Client: The target is an ArsR/SmtB family transcription factor from Gemmatimonas sp.

Target sequence: MPCDTPAITPSGTRSPADLVFAALGDATRRALIAQLTDQREVRVTDLAARFDMTRPAISQQLRVLREAGLVQETRRGRERLHRLHPAGFQLLSAWLHRYDHF

Starting minibinder: GPHGGKRAEREKEFKRLIRKAIRRLRESLSRFIDRMERPDEEPDEEDDEEYREYRRYFRIFFLFLLAVYIIFKRYLREALQ

Backbone model:
Amino acid sequence: MPCDTPAITPSGTRSPADLVFAALGDATRRALIAQLTDQREVRVTDLAARFDMTRPAISQQLRVLREAGLVQETRRGRERLHRLHPAGFQLLSAWLHRYDHF
Amino acid sequence: GPHGGKRAEREKEFKRLIRKAIRRLRESLSRFIDRMERPDEEPDEEDDEEYREYRRYFRIFFLFLLAVYIIFKRYLREALQ
Repeated sequence: MPCDTPAITPSGTRSPADLVFAALGDATRRALIAQLTDQREVRVTDLAARFDMTRPAISQQLRVLREAGLVQETRRGRERLHRLHPAGFQLLSAWLHRYDHF
Repeated sequence: GPHGGKRAEREKEFKRLIRKAIRRLRESLSRFIDRMERPDEEPDEEDDEEYREYRRYFRIFFLFLLAVYIIFKRYLREALQ
């Protein structure tokens, strides 16, 4: 009886994929990713203007995306440029692969 | 009875749809990742088509992905009790 439930044991800790899904749960962050899909590297000030948001607000959203591995920051002088980063998307791919047998 | 059979058949059909959706999402995601890993190459005609298609369906793609995640997490939570 107790040995008949496959794949049910919770880890008790948040998986890296859970961070990615949490980051994608916000409409603004999904829109930011769409904008970054169209452009190679984008300044925070340009994103703030396009989304009609303050720079601190945009930076906070980008930080969540960076912590999830979906966005990468590159410094060029005093400018902070952001682009998509494959690591977080690879975690999504691996997550989907684990559940192919559902 | 026949009502039990129809319910089980609907559930089997639903699981089939979810598995198909997951595979399509994984394939789309793989193409998206491949594009990201070629950052400084000049895009060709195939790359342009890929981006146009992805832009058109981008919101729907991630909404589907999020929905699958929520359903799967809820399903797992239910099984764990």

Consultant: All structures and binding outcomes here are computer predictions, not measurements.

Client: Suppose the binder takes Lys15→Asn + Leu25→Phe + Leu29→Gln + Pro39→Lys. What happens to binding?

Consultant: It likely weakens greatly, and no reliable bound structure emerges. In the starting design, Leu29 rests against the target's Phe89, Leu92 and Ser93, and Leu25 against its Leu96. Polar glutamine may suit that greasy patch poorly, though any of the substitutions could contribute.

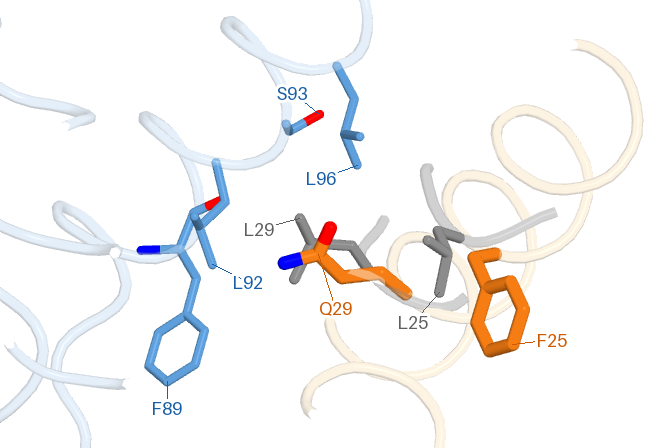
Leu29→Gln and Leu25→Phe are overlaid on the earlier pose by target Phe89, Leu92, Ser93 and Leu96, with old side chains gray, new ones orange and target residues blue. Throughout, dashed lines are the polar contacts of just the one model drawn; the discussion ignores those that don't recur across predictions.

Client: Is Phe32→Ala + Arg55→Glu + Phe58→Met + Tyr75→Arg predicted to improve on the starting design?

Consultant: No, it is a large step backward, with no dependable placement. The variant removes rings that touch the target's Phe89, Ile33 and Phe102. It also puts a negative charge where Arg55 forms a salt bridge with target Asp38, plausibly turning attraction into repulsion.

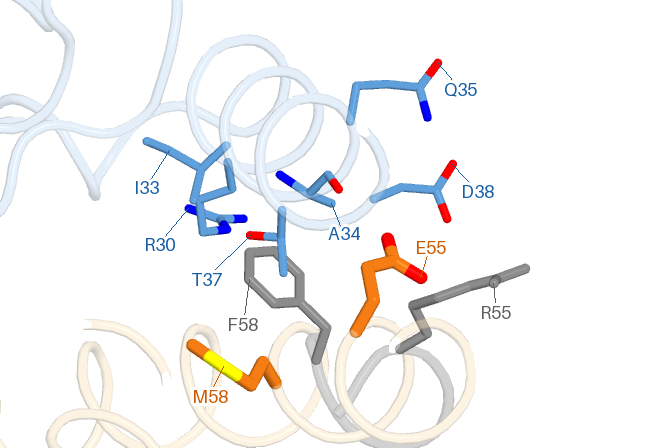
Phe58→Met and Arg55→Glu appear with target Ile33, Ala34, Thr37 and Asp38.

Client: Is Pro39→Trp + Val68→Leu expected to increase affinity?

Consultant: Yes, an increase is expected. Pro39 has no lasting contact, whereas tryptophan lies against the target's Arg40, Arg83 and Leu84, with a backbone hydrogen bond to Arg40. Leu68 only grazes target Trp95, which valine packs against. The broad new ring is the likelier cause, but both substitutions carry forward together.

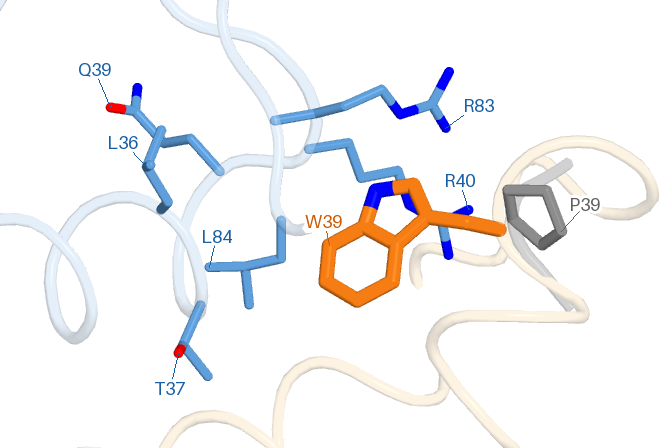
Pro39→Trp is shown beside target Arg40, Arg83 and Leu84.

Client: What would Leu65→Phe do to that design's binding?

Consultant: It would probably weaken it. Phenylalanine keeps leucine's contacts with the target's Phe21, Leu92 and Leu96 and adds Trp95. However, binder Lys15 loses target Phe102, and binder Phe58 loses target Ala34. The rigid ring may nudge the helices out of place.

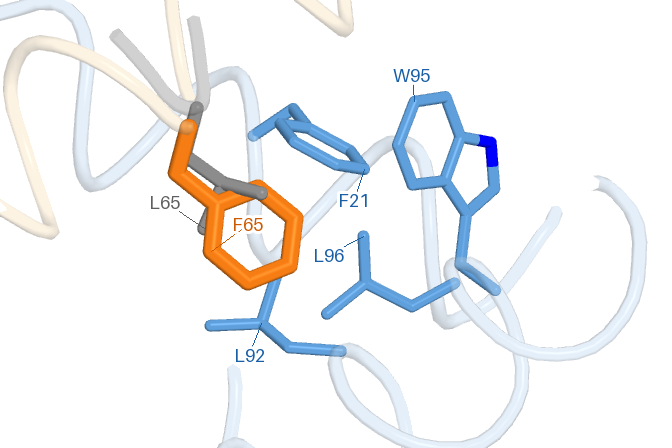
Leu65→Phe sits among target Phe21, Leu92, Trp95 and Leu96.

Client: Is Phe72→Leu predicted to beat the best design so far?

Consultant: Yes, it is an improvement and carries forward. Leucine retains the ring's contacts with the target's Trp95 and Tyr99 and adds Phe102, which binder Phe14 now touches too. Although binder Leu66 loses target Gly25, the smaller side chain may let this aromatic cluster settle closer.

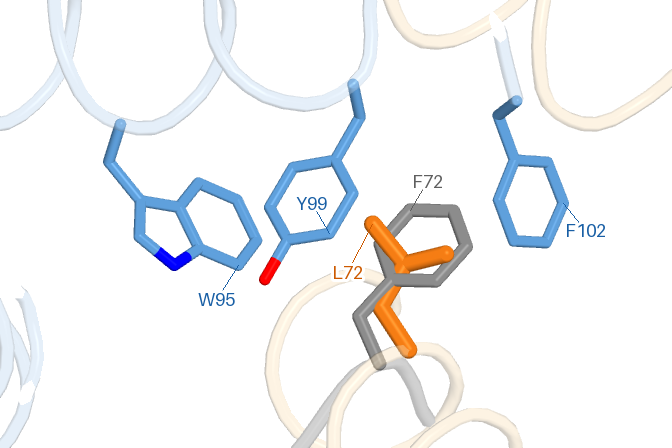
Phe72→Leu is drawn with target Trp95, Tyr99 and Phe102.

Client: Should we expect higher affinity from Phe32→Met?

Consultant: No, little change is expected, so Phe32 stays. Methionine gives up the ring's hold on the target's Thr37, Leu84 and Phe89. Meanwhile, binder Phe58, Arg59 and Phe62 gain contacts with target Phe89, Ala34 and Ile33, respectively, which may compensate.

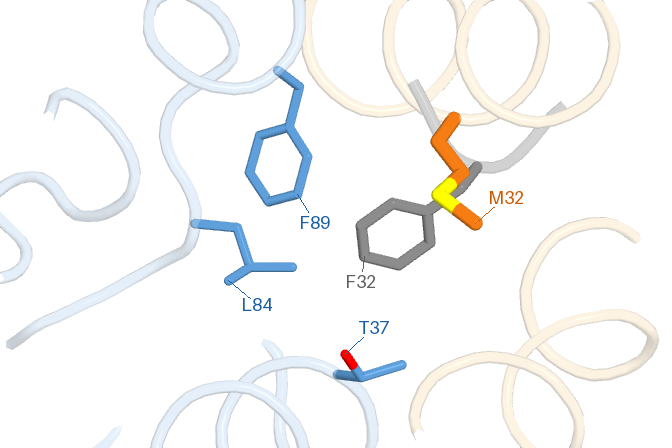
Phe32→Met appears near target Thr37, Leu84 and Phe89.

Client: Suppose we introduce Leu65→Met. How does binding respond?

Consultant: Probably with little change, and leucine remains. Like phenylalanine, methionine adds target Trp95 to the existing contacts, but nothing is lost elsewhere. Its flexibility may make it easier to accommodate, yet reaching Trp95 brings no evident benefit.

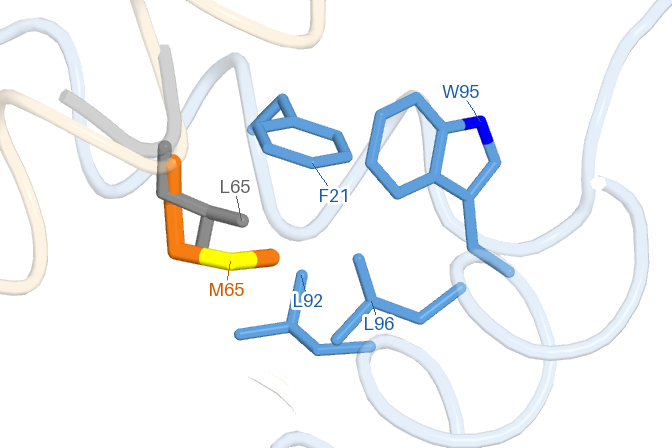
Leu65→Met is shown among target Phe21, Leu92, Trp95 and Leu96.

Client: Does Ile22→Pro + Phe58→Asp + Tyr69→His + Leu76→Met come out ahead in the predictions?

Consultant: No, it falls far behind, and its placement is uncertain. Proline could disrupt the first helix where Ile22 meets the target's Leu96 and Tyr99. Aspartate brings charge to the nonpolar surface of target Ile33 and Ala34. Histidine may not reproduce Tyr69's hydrogen bond to target Asp18. These effects cannot be separated.

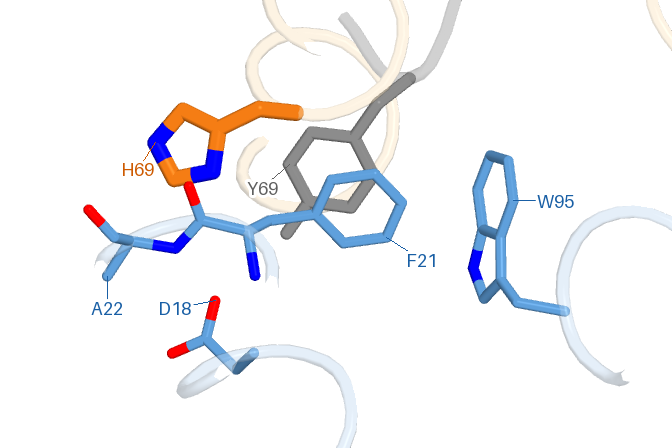
Tyr69→His is drawn beside target Asp18, Phe21 and Trp95.

Client: Is Arg26→Lys + Met36→Leu + Tyr54→Phe + Leu63→Glu expected to raise affinity?

Consultant: Yes, a rise is expected, and all four carry forward. Lys26 preserves the salt bridge to target Asp100, and Leu36 still fits against the target's Leu84, Pro86 and Phe89. Position 54 remains without steady contact, and 63 still just brushes target Arg30. Elsewhere, binder Leu25 and Leu66 regain target Leu96 and Gly25, while Trp39 loses target Arg83. The contacts do not reveal which substitution helps.

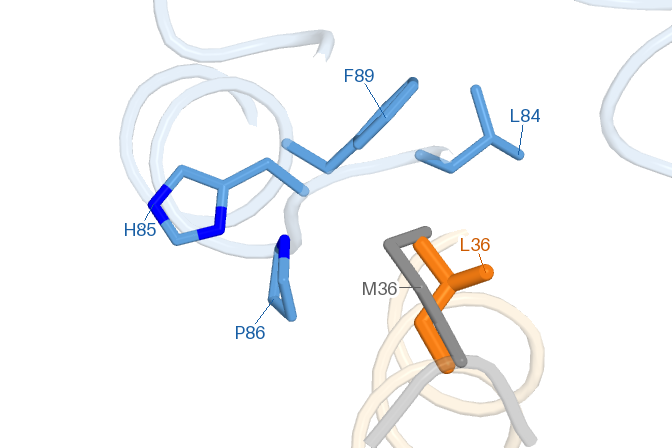
Met36→Leu appears with target Leu84, Pro86 and Phe89.

Client: What happens if Leu65→Phe goes into this updated binder?

Consultant: Binding probably weakens. The ring again adds target Trp95, but now binder Ile22 loses target Tyr99, and Lys26 loses target His97. Distant losses in both backgrounds suggest that this site accommodates a ring poorly.

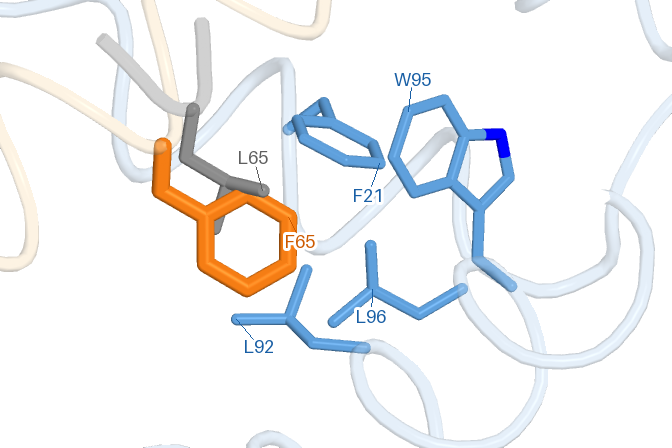
Leu65→Phe is pictured with target Phe21, Leu92, Trp95 and Leu96.

Client: Is Leu29→Val + Trp39→Phe + Tyr69→Ser + Leu76→Ala a predicted improvement on the best design so far?

Consultant: No, it is a major setback, without a trustworthy bound structure. Every substitution shrinks a side chain that touches the target, so lost packing is a plausible cause. Serine, for example, is probably too short to replace Tyr69 against the target's Phe21 and Trp95.

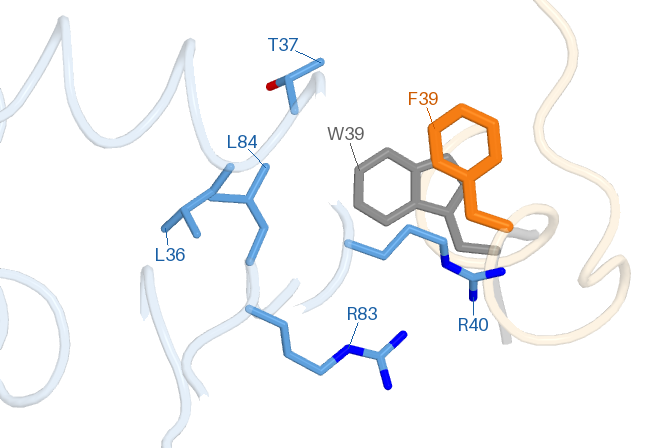
Trp39→Phe is shown near target Arg40, Arg83 and Leu84.

Client: Is affinity expected to increase with Phe32→Asn + Arg55→His?

Consultant: No, a large decrease is expected. Asn32 loses the ring's contacts, and His55 trades the salt bridge with target Asp38 for a hydrogen bond to target Thr37. Since Met32 loses the same contacts at little cost, I suspect asparagine's polarity, the missing salt bridge, or both.

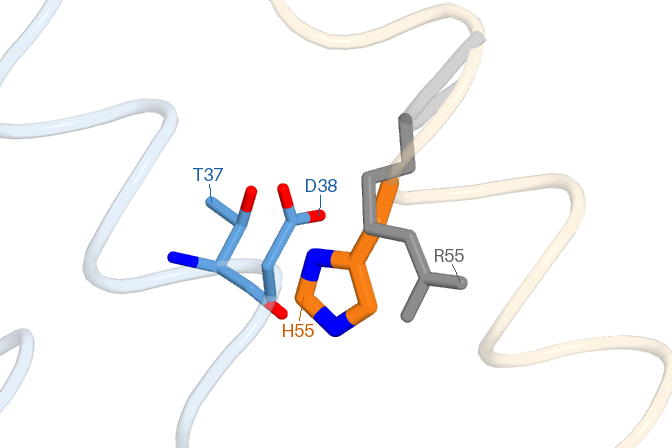
Arg55→His appears beside target Thr37 and Asp38.

Client: Suppose the binder carries Ile22→Val + Leu36→Ser + Leu65→Ile + Tyr69→Phe. What then?

Consultant: Binding likely weakens sharply, and no convincing complex is predicted. Serine removes Leu36's nonpolar bulk beside target Pro86 and Phe89, and Phe69 lacks the hydroxyl that bonds to target Asp18. Even the modest changes at 22 and 65 could disturb the fit.

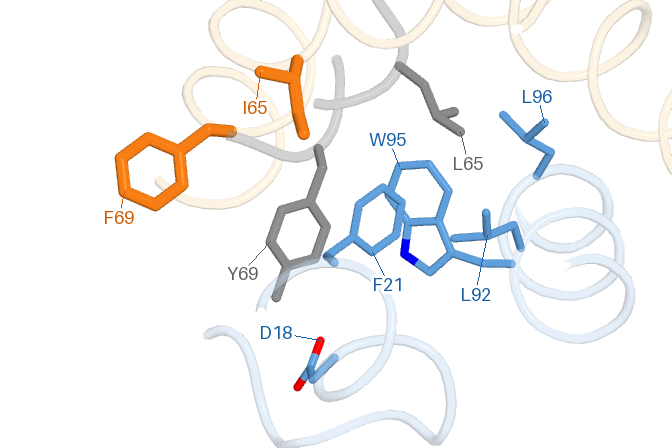
Tyr69→Phe and Leu65→Ile are overlaid on the earlier pose near target Asp18, Phe21, Leu92, Trp95 and Leu96.

Client: Is Leu29→Phe + Phe58→Trp + Phe62→Met + Leu66→Asn predicted to be a step forward?

Consultant: No, it is a long step back. Trp58 does reach the target's Leu24 and Phe89 and hydrogen-bonds to its Arg30 backbone. But Phe29 keeps only target Leu92, Met62 loses target Phe89, and Asn66 gives up leucine's contacts with the target's Phe21, Leu24, Gly25 and Arg30. These losses appear to outweigh the gains.

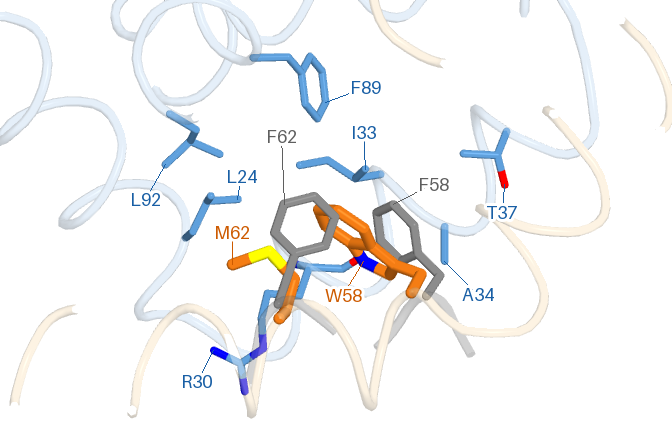
Phe58→Trp and Phe62→Met are drawn with target Leu24, Arg30, Ile33, Ala34 and Phe89.

Client: Would you expect Arg19→Tyr + Leu29→Glu + Glu63→Asp + Leu65→Ala to increase affinity?

Consultant: No, a steep drop is expected, and the binder finds no reliable position. Glu29 would put charge against target Phe89 and Leu92, Ala65 could leave a cavity, and Arg19's hydrogen bond to the target's Phe102 backbone may disappear. Any of these could matter.

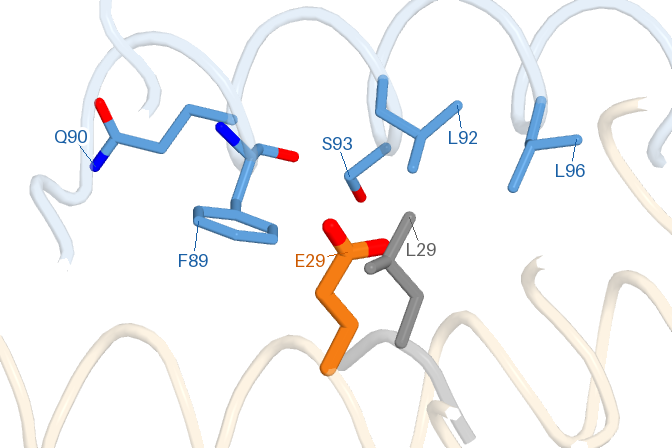
Leu29→Glu is shown by target Phe89, Leu92 and Ser93.

Client: What would Tyr69→Trp + Lys73→Val do to binding?

Consultant: It would probably weaken it greatly. Trp69 still contacts the target's Phe21 and Trp95 but loses the hydrogen bond to its Asp18. Position 73 has no steady contact before or after. The lost bond is a reasonable suspect, though valine also favors helices less than lysine does.

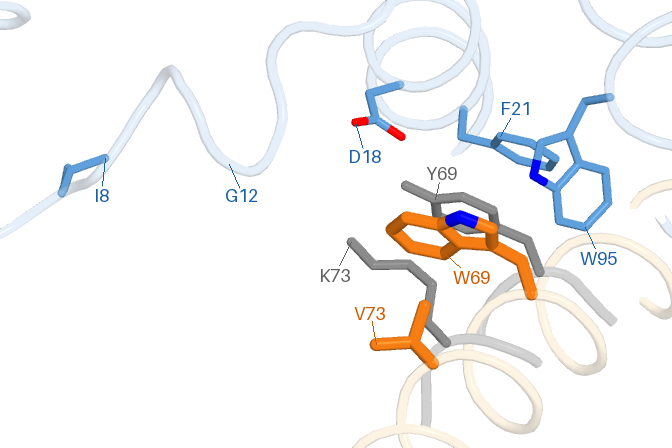
Tyr69→Trp and Lys73→Val appear with target Asp18, Phe21 and Trp95.

Client: Which design is best overall?

Consultant: The one combining Arg26→Lys + Met36→Leu + Pro39→Trp + Tyr54→Phe + Leu63→Glu + Val68→Leu + Phe72→Leu. It is predicted to bind far better than the start, with a confidently modelled interface.

Final sequence: GPHGGKRAEREKEFKRLIRKAIRRLKESLSRFIDRLERWDEEPDEEDDEEYREFRRYFRIFFEFLLALYIILKRYLREALQ

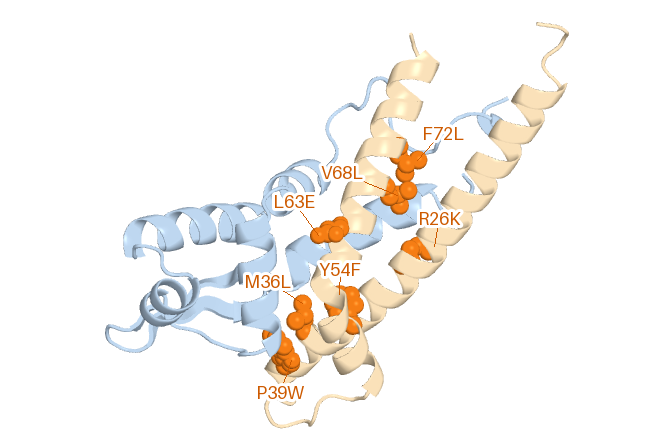
The whole final complex shows the target in pale blue and the binder in pale orange, with side chains that differ from the start as orange spheres.

Client: What does this target want from a binder?

Consultant: The predictions favor two helices covering its nonpolar surface, with binder Ile22, Leu29, Phe32, Leu36, Phe58, Phe62, Leu65 and Leu66 at the core. Leucine beats phenylalanine at 65 and 72, while methionine is tolerated at 32 and 65. At the edge, they favor Trp39 against the target's Arg40 and Leu84.

The favored designs also keep positive charges at binder 26 and 55 for target Asp100 and Asp38, Tyr69's hydroxyl for target Asp18, and Arg19 for the target's Phe102 backbone. The predictions argue against charged, polar or much smaller residues in the core, and against proline at 22, though those warnings come from combined substitutions whose individual effects remain uncertain.